Student: The target is a Type II methyltransferase from Halobacteria: METYRSLEYAHDDELPPGHTDEVRTPNALVERFLEAYTEPGDEVIDVFAGYGTTLKVAERLERVPYGLECESDRVAHVREEITTPDHVRQGDVLELDASWFPACDCCFTSPPFMERTDDRNPFRNYSGESTYAEYLDDVETAFARLDRVLAPGGHVVVDVANMKYEGRVTPLAWDVAERVSNVFHFEGETVVT

The starting nanobody is: QVQLQESGGGLVQAGGSLRLSCTTSGFTSSITAMSWFRQAPGEEREFVGAIRLDLGIRYYADSVKGRFTISRDNAKNTFYLQMNSLKTEDTAVYYCAARVLIPETRYKPEYWGQGTQVTVSS

The two are predicted to dock like this:
């Protein structure tokens, strides 16, 4: 089974102007992989929970969702959207401790992105004077921390896309896959168009 | 040695009822979940239902909701699947499974029984 995925678009139903830029919804993609890797009652975590897409889909599929998110407003939003608000923790993934969550069966997550020429690292509160290489080190650290709350044999699905800026492409999906593969066995990728 | 043994299978008419039992023994670590799966000939194994023992929550596949009920008797180390309003498509070998958490390694092994045949005739 695959432990890494590359995605190109966001979720939501097609809006009428007949189309969104979205060919598939993140909900459908989360659903696909949770059904492939888990059963009802299994524990699912997102360590970059954001506004809670993975957690809400997991709950709808009768999995038990857990989440980590650093932004307090997002944590508050997610806690209102699921039936187990105490499973959502505010915190920094770089400080993730094994006691924060049970041994989860699957993770579906999307780390924050950084463009290769930027100096504002999302793991360092966008404080500047960071490099893309340091950002990738932080990605590897984040996934090493995630491993502490995964059951052995658990699956990790990473939603990441290459970034295009001023005619140049940051191969973020490949760079992240390399760093995550230092922590987990890389099982392959799916290109979503 | 960890063991799970299913019983209670057999032949039943459509619309009828049957109760399967799964008896557990030999577990030294806490069982965190008990599940039922089924497999018809030539098909993949299909989830039927589960109970999270640490949460007390029961889960059922859509195809069996409202017809099947999971229960347990801790005194007898026995886990039950009550099947009502049976249909011919419920014909399968039914397996129970137990999920365990080993705290030192966070490993969650799953142990399976040998299966019991349920045949629903029309």
């Amino acid at each position: 089974m695959e432990t890494y995925r590359s995605l190109e678009y966001a979720h939501d139903d097609e809006l009428p102007p007949g189309h969104t830029d979205e060919v598939r919804t993140p909900n459908a993609l989360v659903e696909r992989f949770l059904e492939a890797y888990t059963e009802p009652g299994d524990e699912v975590i997102d360590v970059f929970a954001g506004y809670g897409t993975t957690l809400k889909v997991a709950e709808r599929l009768e999995r038990v969702p857990y989440g980590l998110e650093c932004e307090s407003d997002r944590v508050a939003h997610v806690r209102e959207e699921i039936t187990t608000p105490d499973h959502v923790r505010q915190g920094d993934v770089l400080e993730l401790d094994a006691s924060w969550f049970p041994a989860c069966d699957c993770c579906f997550t999307s780390p924050p992105f950084m463009e290769r020429t930027d100096d504002r690292n999302p793991f360092r509160n966008y404080s500047g004077e960071s490099t893309y290489a340091e950002y990738l080190d932080d990605v590897e650290t984040a996934f090493a921390r995630l491993d502490r709350v995964l059951a052995p044999g658990g699956h990790v699905v990473v939603d990441v896309a290459n970034m295009k800026y001023e005619g140049r492409v940051t191969p973020l999906a490949w760079d992240v896959a390399e760093r995550v593969s230092n922590v987990f066995h890389f099982e392959g990728e799916t290109v979503v168009t | 040695q960890v063991q799970l043994q299913e019983s209670g299978g057999g032949l039943v008419q459509a619309g009828g009822s049957l109760r399967l039992s799964c008896t557990t023994s030999g577990f030294t670590s806490s069982i965190t979940a008990m599940s039922w799966f089924r497999q018809a000939p030539g098909e993949e194994r299909e989830f039927v239902g589960a109970i999270r023992l640490d949460l007390g929550i029961r889960y059922y596949a859509d195809s069996v909701k409202g017809r099947f009920t999971i229960s347990r008797d801790n005194a007898k180390n026995t886990f039950y699947l009550q099947m009502n309003s049976l249909k011919t498509e419920d014909t399968a070998v039914y397996y129970c499974a137990a999920r365990v958490l080993i705290p030192e390694t966070r490993y969650k092994p799953e142990y399976w029984g040998q299966g019991t045949q349920v045949t629903v005739s029309s």

Tutor: Every structure and every effect on binding discussed here is a computed prediction, not a measurement.

Student: With residues numbered sequentially along each chain, the first round makes Tyr107Glu in the binder's CDR3. What happens?

Tutor: The change is predicted to be helpful, and this variant becomes the incumbent, the best design so far and the basis for further changes. Tyrosine and glutamate both rest against target Pro152, so the contacts don't explain the gain.

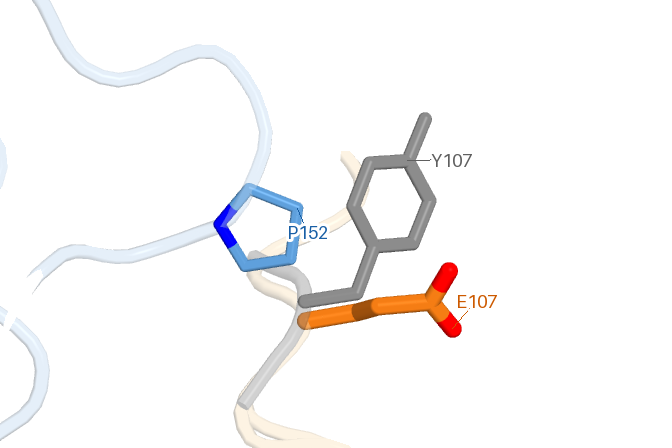
Tyr107Glu beside target Pro152, with the old side chain gray, the new one orange and the target blue. Throughout, dashed lines are the polar contacts of just the one model drawn; the text counts only contacts that most of the models share.

Student: What about Tyr59Gln, in CDR2?

Tutor: It ranks far worse, so Tyr59 stays. The tyrosine lies against the target's loop residues Pro40, Gly41 and Glu62, while the glutamine variant has no reliable placement. A flexible amide probably cannot replace the ring's broad surface.

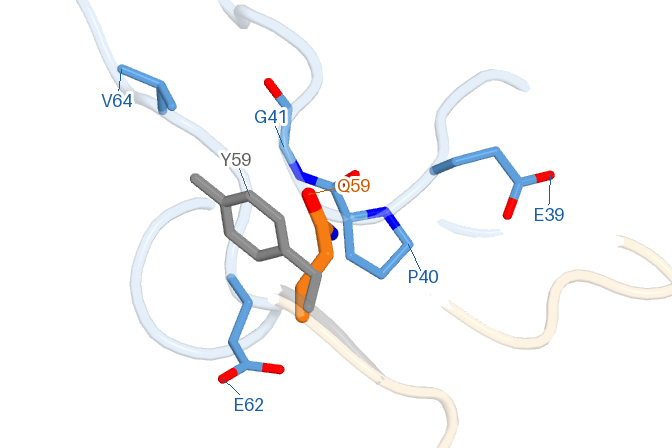
Tyr59Gln laid onto the earlier design's pose, near target Pro40, Gly41 and Glu62.

Student: How does Glu107Arg in CDR3 fare?

Tutor: It is predicted to weaken binding greatly. Glutamate touches target Pro152, but with the charge reversed, the binder's position becomes uncertain. A third positive side chain between the binder's Arg106 and Lys108 may be unfavorable.

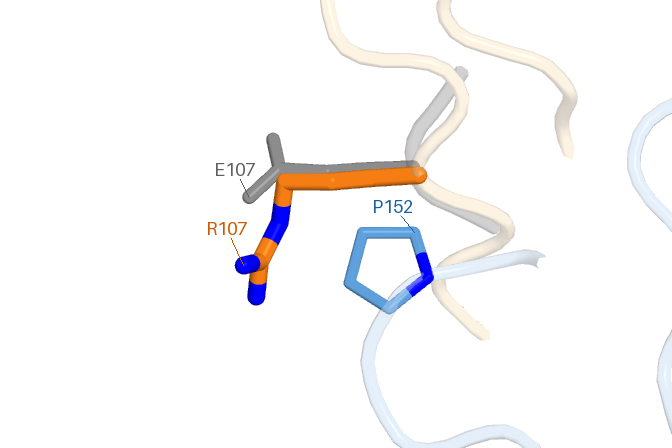
Glu107Arg beside target Pro152.

Student: And Glu110Arg, further along CDR3?

Tutor: The modelled interaction gets much stronger, making this the incumbent. Glu110 has no consistent partner, whereas arginine forms a salt bridge with target Glu39. Trading a negative charge for a positive one plausibly suits this acidic surface. The binder's Arg106 also shifts its hydrogen bonds from the backbone of target Phe101 and Pro102 to that of Asp147 and Leu150, and binder Lys108 stops leaning on target Ala103, so the bridge may not be the whole reason.

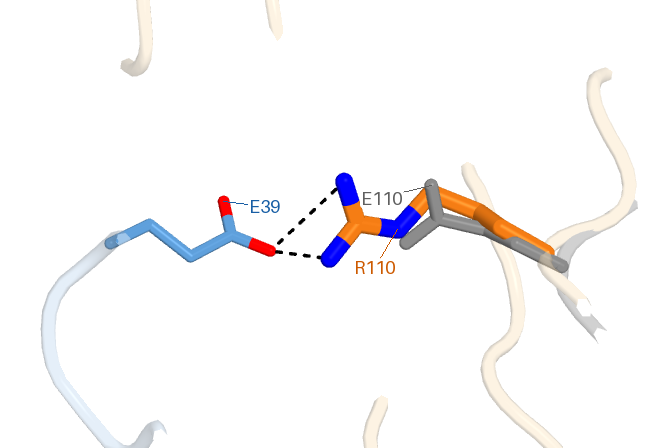
Glu110Arg beside target Glu39.

Student: What does Glu107Asn do in that design?

Tutor: It is predicted to be very harmful. Asparagine still meets target Pro152; elsewhere, binder Lys108 settles against target Ala103 again, and binder Phe47 leaves target Glu39. Losing charge or reach could matter, but these small shifts don't establish a cause.

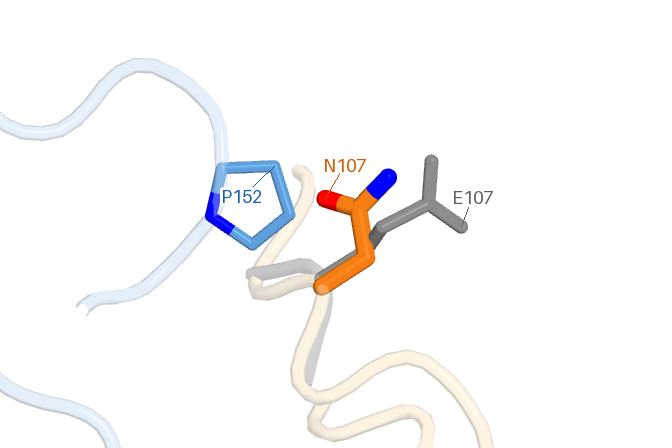
Glu107Asn beside target Pro152.

Student: This round tries Arg106Val in CDR3. How does it compare?

Tutor: The variant is predicted to bind far worse. Arginine nestles against target Ala103 and Arg148 and hydrogen-bonds to the backbone of Asp147, Arg148 and Leu150, where a helix gives way to a loop. Valine's short, nonpolar side chain cannot make those bonds, and no dependable arrangement of the complex emerges.

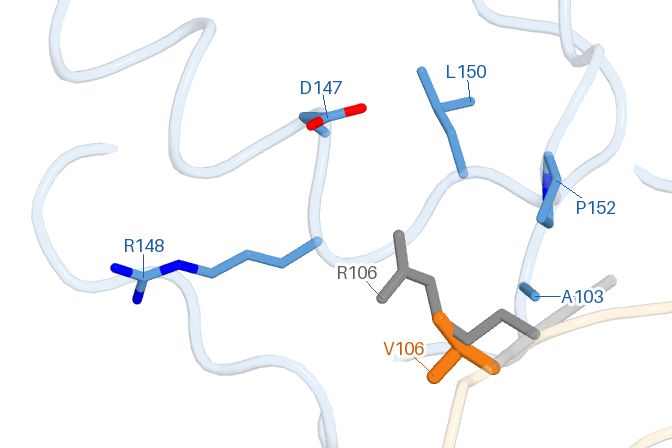
Arg106Val among target Ala103, Asp147, Arg148 and Leu150.

Student: What comes of Arg52Asn, in CDR2?

Tutor: The modelled interaction gets much weaker. Arg52 sits against target Gly41 and forms a salt bridge with Glu43. With the shorter, neutral asparagine, the binder cannot be placed confidently, which suggests that the charge pair helps anchor it.

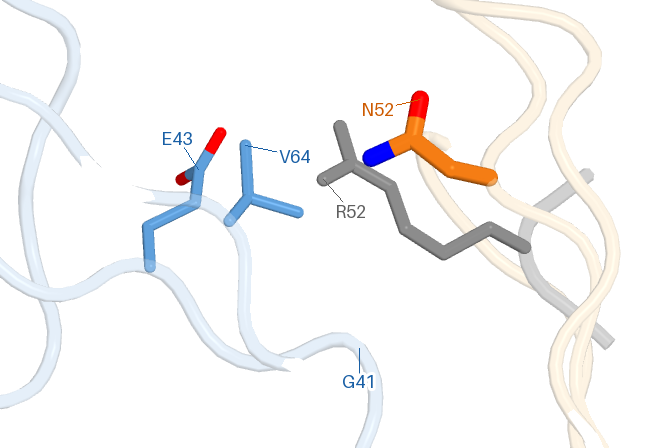
Arg52Asn near target Gly41, Glu43 and Val64.

Student: And Arg99Gly, early in CDR3?

Tutor: That ranks far worse than the incumbent. Arg99 bridges two target carboxylates, Asp42 and Asp105. Glycine can engage neither and may also loosen the loop; either effect could explain why the variant has no settled pose.

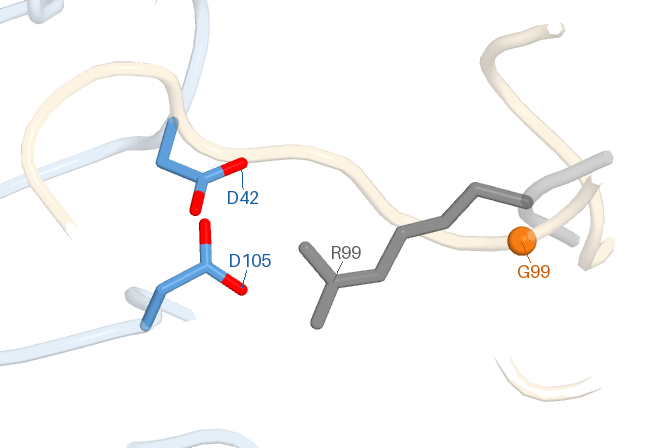
Arg99Gly laid onto the earlier design's pose, near target Asp42 and Asp105.

Student: What is the result for Glu107Asp?

Tutor: It is predicted to weaken binding sharply. Aspartate keeps both the negative charge and the contact with target Pro152, so the contacts offer no explanation. It is one methylene shorter, which suggests that charge alone is not enough here.

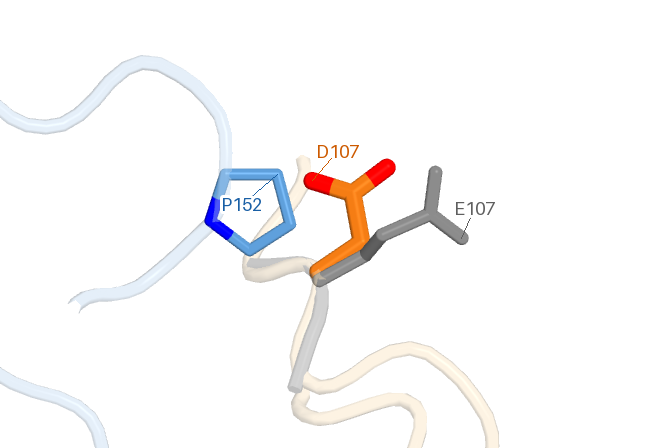
Glu107Asp beside target Pro152.

Student: How does Tyr59Gln do now that the binder carries Arg110?

Tutor: Again it ranks far worse. Without the ring against target Pro40, Gly41 and Glu62, the binder's placement is unreliable. The added salt bridge apparently cannot compensate.

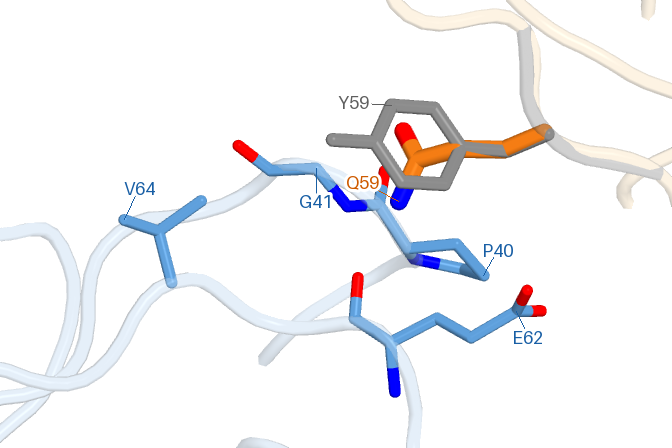
Tyr59Gln laid onto the earlier design's pose, near target Pro40, Gly41, Glu62 and Val64.

Student: What about Arg106Ala?

Tutor: This change is predicted to be very harmful. A methyl group cannot supply arginine's hydrogen bonds to the target backbone at Asp147, Arg148 and Leu150. As with valine, the geometry of the complex is left in doubt.

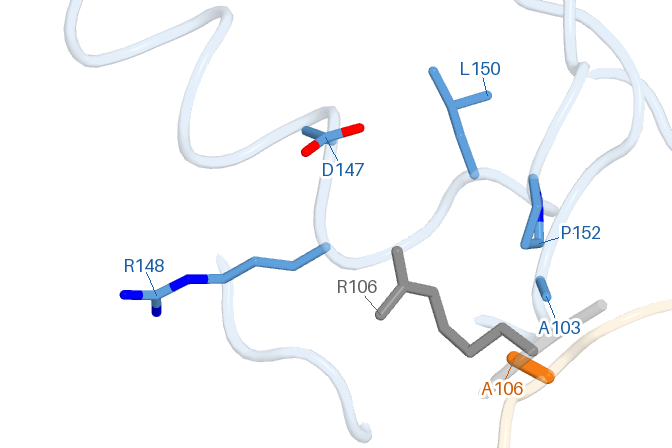
Arg106Ala among target Ala103, Asp147, Arg148 and Leu150.

Student: In CDR1, what does Thr32Tyr do?

Tutor: It is predicted to strengthen binding, and it joins Glu107 and Arg110 in the incumbent. Threonine makes no lasting contact, while tyrosine just grazes target Gly41, Glu43 and Asp105. Binder Lys108 regains its packing against target Ala103, and binder Arg52 loses its packing against target Gly41. The larger ring may fill space at the rim, though such light contacts are thin evidence.

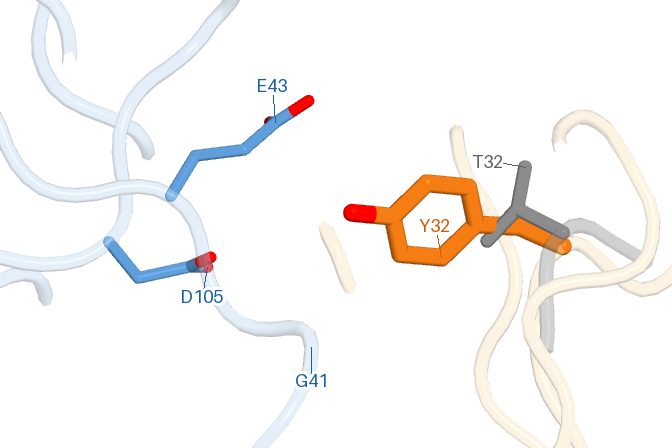
Thr32Tyr near target Gly41, Glu43 and Asp105.

Student: How does Arg106Gly compare with that design?

Tutor: It is predicted to bind worse. Arginine's hydrogen bonds disappear, glycine only brushes target Ala103, Ala151 and Pro152, and binder Lys108 no longer presses against target Asp105. The drop is smaller than with valine or alanine, but the incumbent has changed, so glycine is not necessarily the gentler replacement.

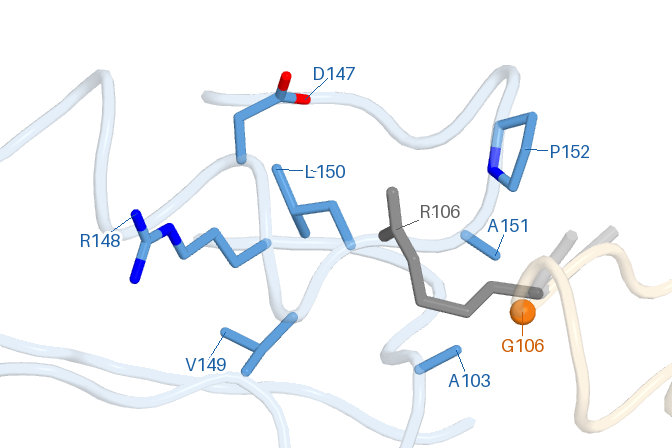
Arg106Gly among target Ala103, Asp147, Arg148, Leu150, Ala151 and Pro152.

Student: Back in CDR2, what happens with Tyr59Ala?

Tutor: The modelled interaction gets far weaker. Alanine keeps the contact with target Glu62 but loses Pro40 and Gly41, and binder Phe47 parts from target Glu39. New packing of binder Arg52 against target Glu43, and binder Leu55 against target Val64, seems unable to make up for the ring.

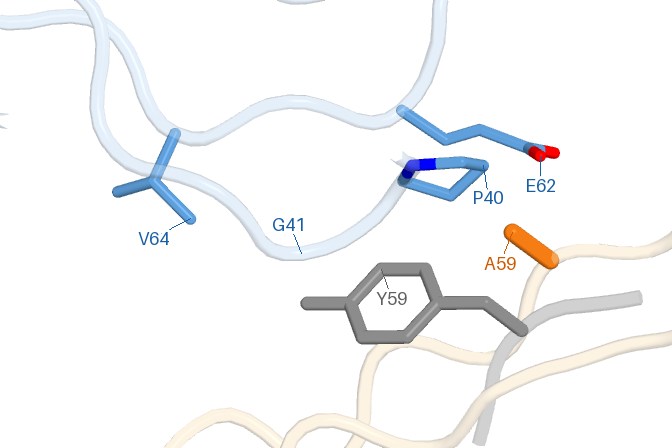
Tyr59Ala near target Pro40, Gly41, Glu62 and Val64.

Student: And Pro109Ile, in CDR3?

Tutor: It is predicted to be harmless, ranking about the same, so the incumbent keeps proline. Neither side chain steadily touches the target. Binder Arg106 gives up its backbone bond to target Asp147 and its packing against Arg148, but gains backbone bonds to Phe101, Pro102 and Val149. Binder Phe47 also leaves target Glu39, so that loss alone probably does not explain the drops in other rounds.

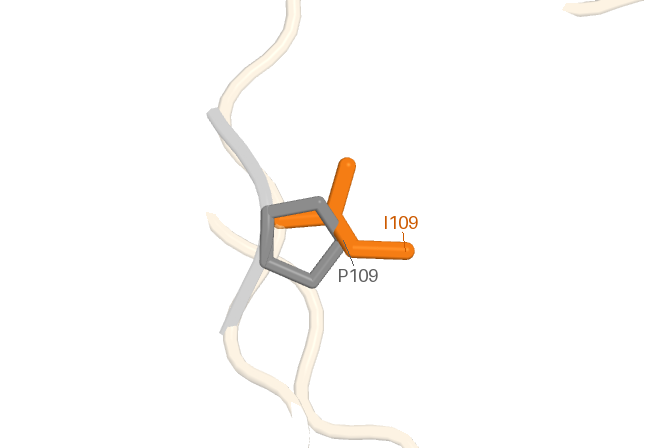
Pro109Ile, with no target residue close enough to be drawn.

Student: What does Tyr59His give?

Tutor: It ranks far worse. Histidine touches the same target residues as tyrosine, Pro40, Gly41 and Glu62, so the local contacts don't account for it. Farther away, binder Arg106 loses its backbone bonds to target Asp147 and Leu150 and its packing against Arg148, gaining a backbone bond to Phe101. Perhaps the smaller ring seats the binder differently.

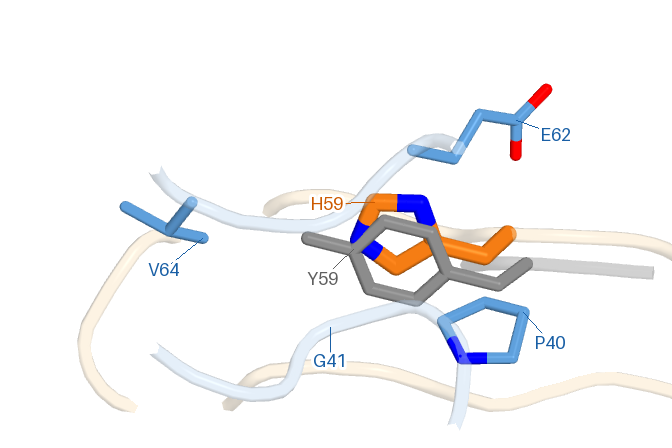
Tyr59His near target Pro40, Gly41, Glu62 and Val64.

Student: How about Tyr59Thr?

Tutor: The variant is predicted to bind much worse. Like alanine, threonine reaches target Glu62 but not Pro40 or Gly41, and binder Phe47 loses target Glu39. Binder Arg110 adds a salt bridge to target Asp42, which apparently cannot offset the missing surface.

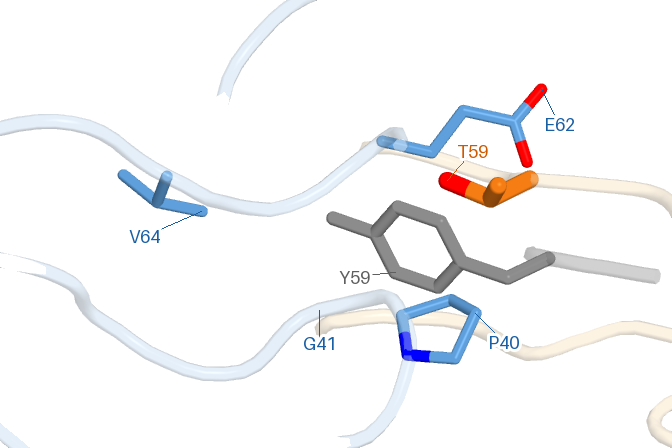
Tyr59Thr near target Pro40, Gly41, Glu62 and Val64.

Student: Which design ranks best overall?

Tutor: The one with Thr32Tyr + Tyr107Glu + Glu110Arg. It ranks far better than the start, and its interface is predicted with moderate confidence. Its sequence is: QVQLQESGGGLVQAGGSLRLSCTTSGFTSSIYAMSWFRQAPGEEREFVGAIRLDLGIRYYADSVKGRFTISRDNAKNTFYLQMNSLKTEDTAVYYCAARVLIPETREKPRYWGQGTQVTVSS

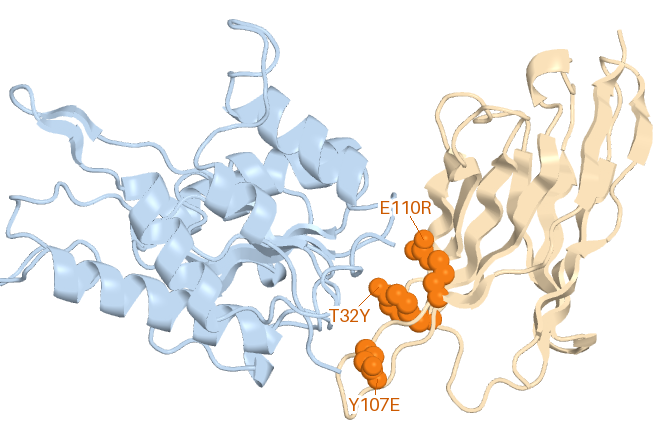
The whole final complex, with the target pale blue, the binder pale orange and side chains that differ from the start as orange spheres.

Student: So what does this target want from a binder?

Tutor: The predictions favor long, positive side chains facing its acidic patch. Binder Arg52 pairs with target Glu43, Arg99 with target Asp42 and Asp105, and Arg110 with target Glu39. Binder Lys65 pairs with target Glu62 and Lys108 with target Glu43 and Asp105, while the framework's Phe37 and Phe47 cover target Glu39, though no round tests those four binder positions.

They also favor specific shapes on the binder: Tyr59 lying across target Pro40, Gly41 and Glu62, Arg106 donating hydrogen bonds to the target backbone around Arg148, and Tyr32 at the rim. Beside target Pro152, binder position 107 does best with glutamate among the residues tried, so positive charge does not help everywhere.

The predictions argue against shortening the arginines at 52, 99 and 106, putting a smaller side chain at 59, or keeping glutamate at 110. Even lookalikes, such as histidine at 59 or aspartate at 107, can touch the same target residues and still be predicted to bind far worse.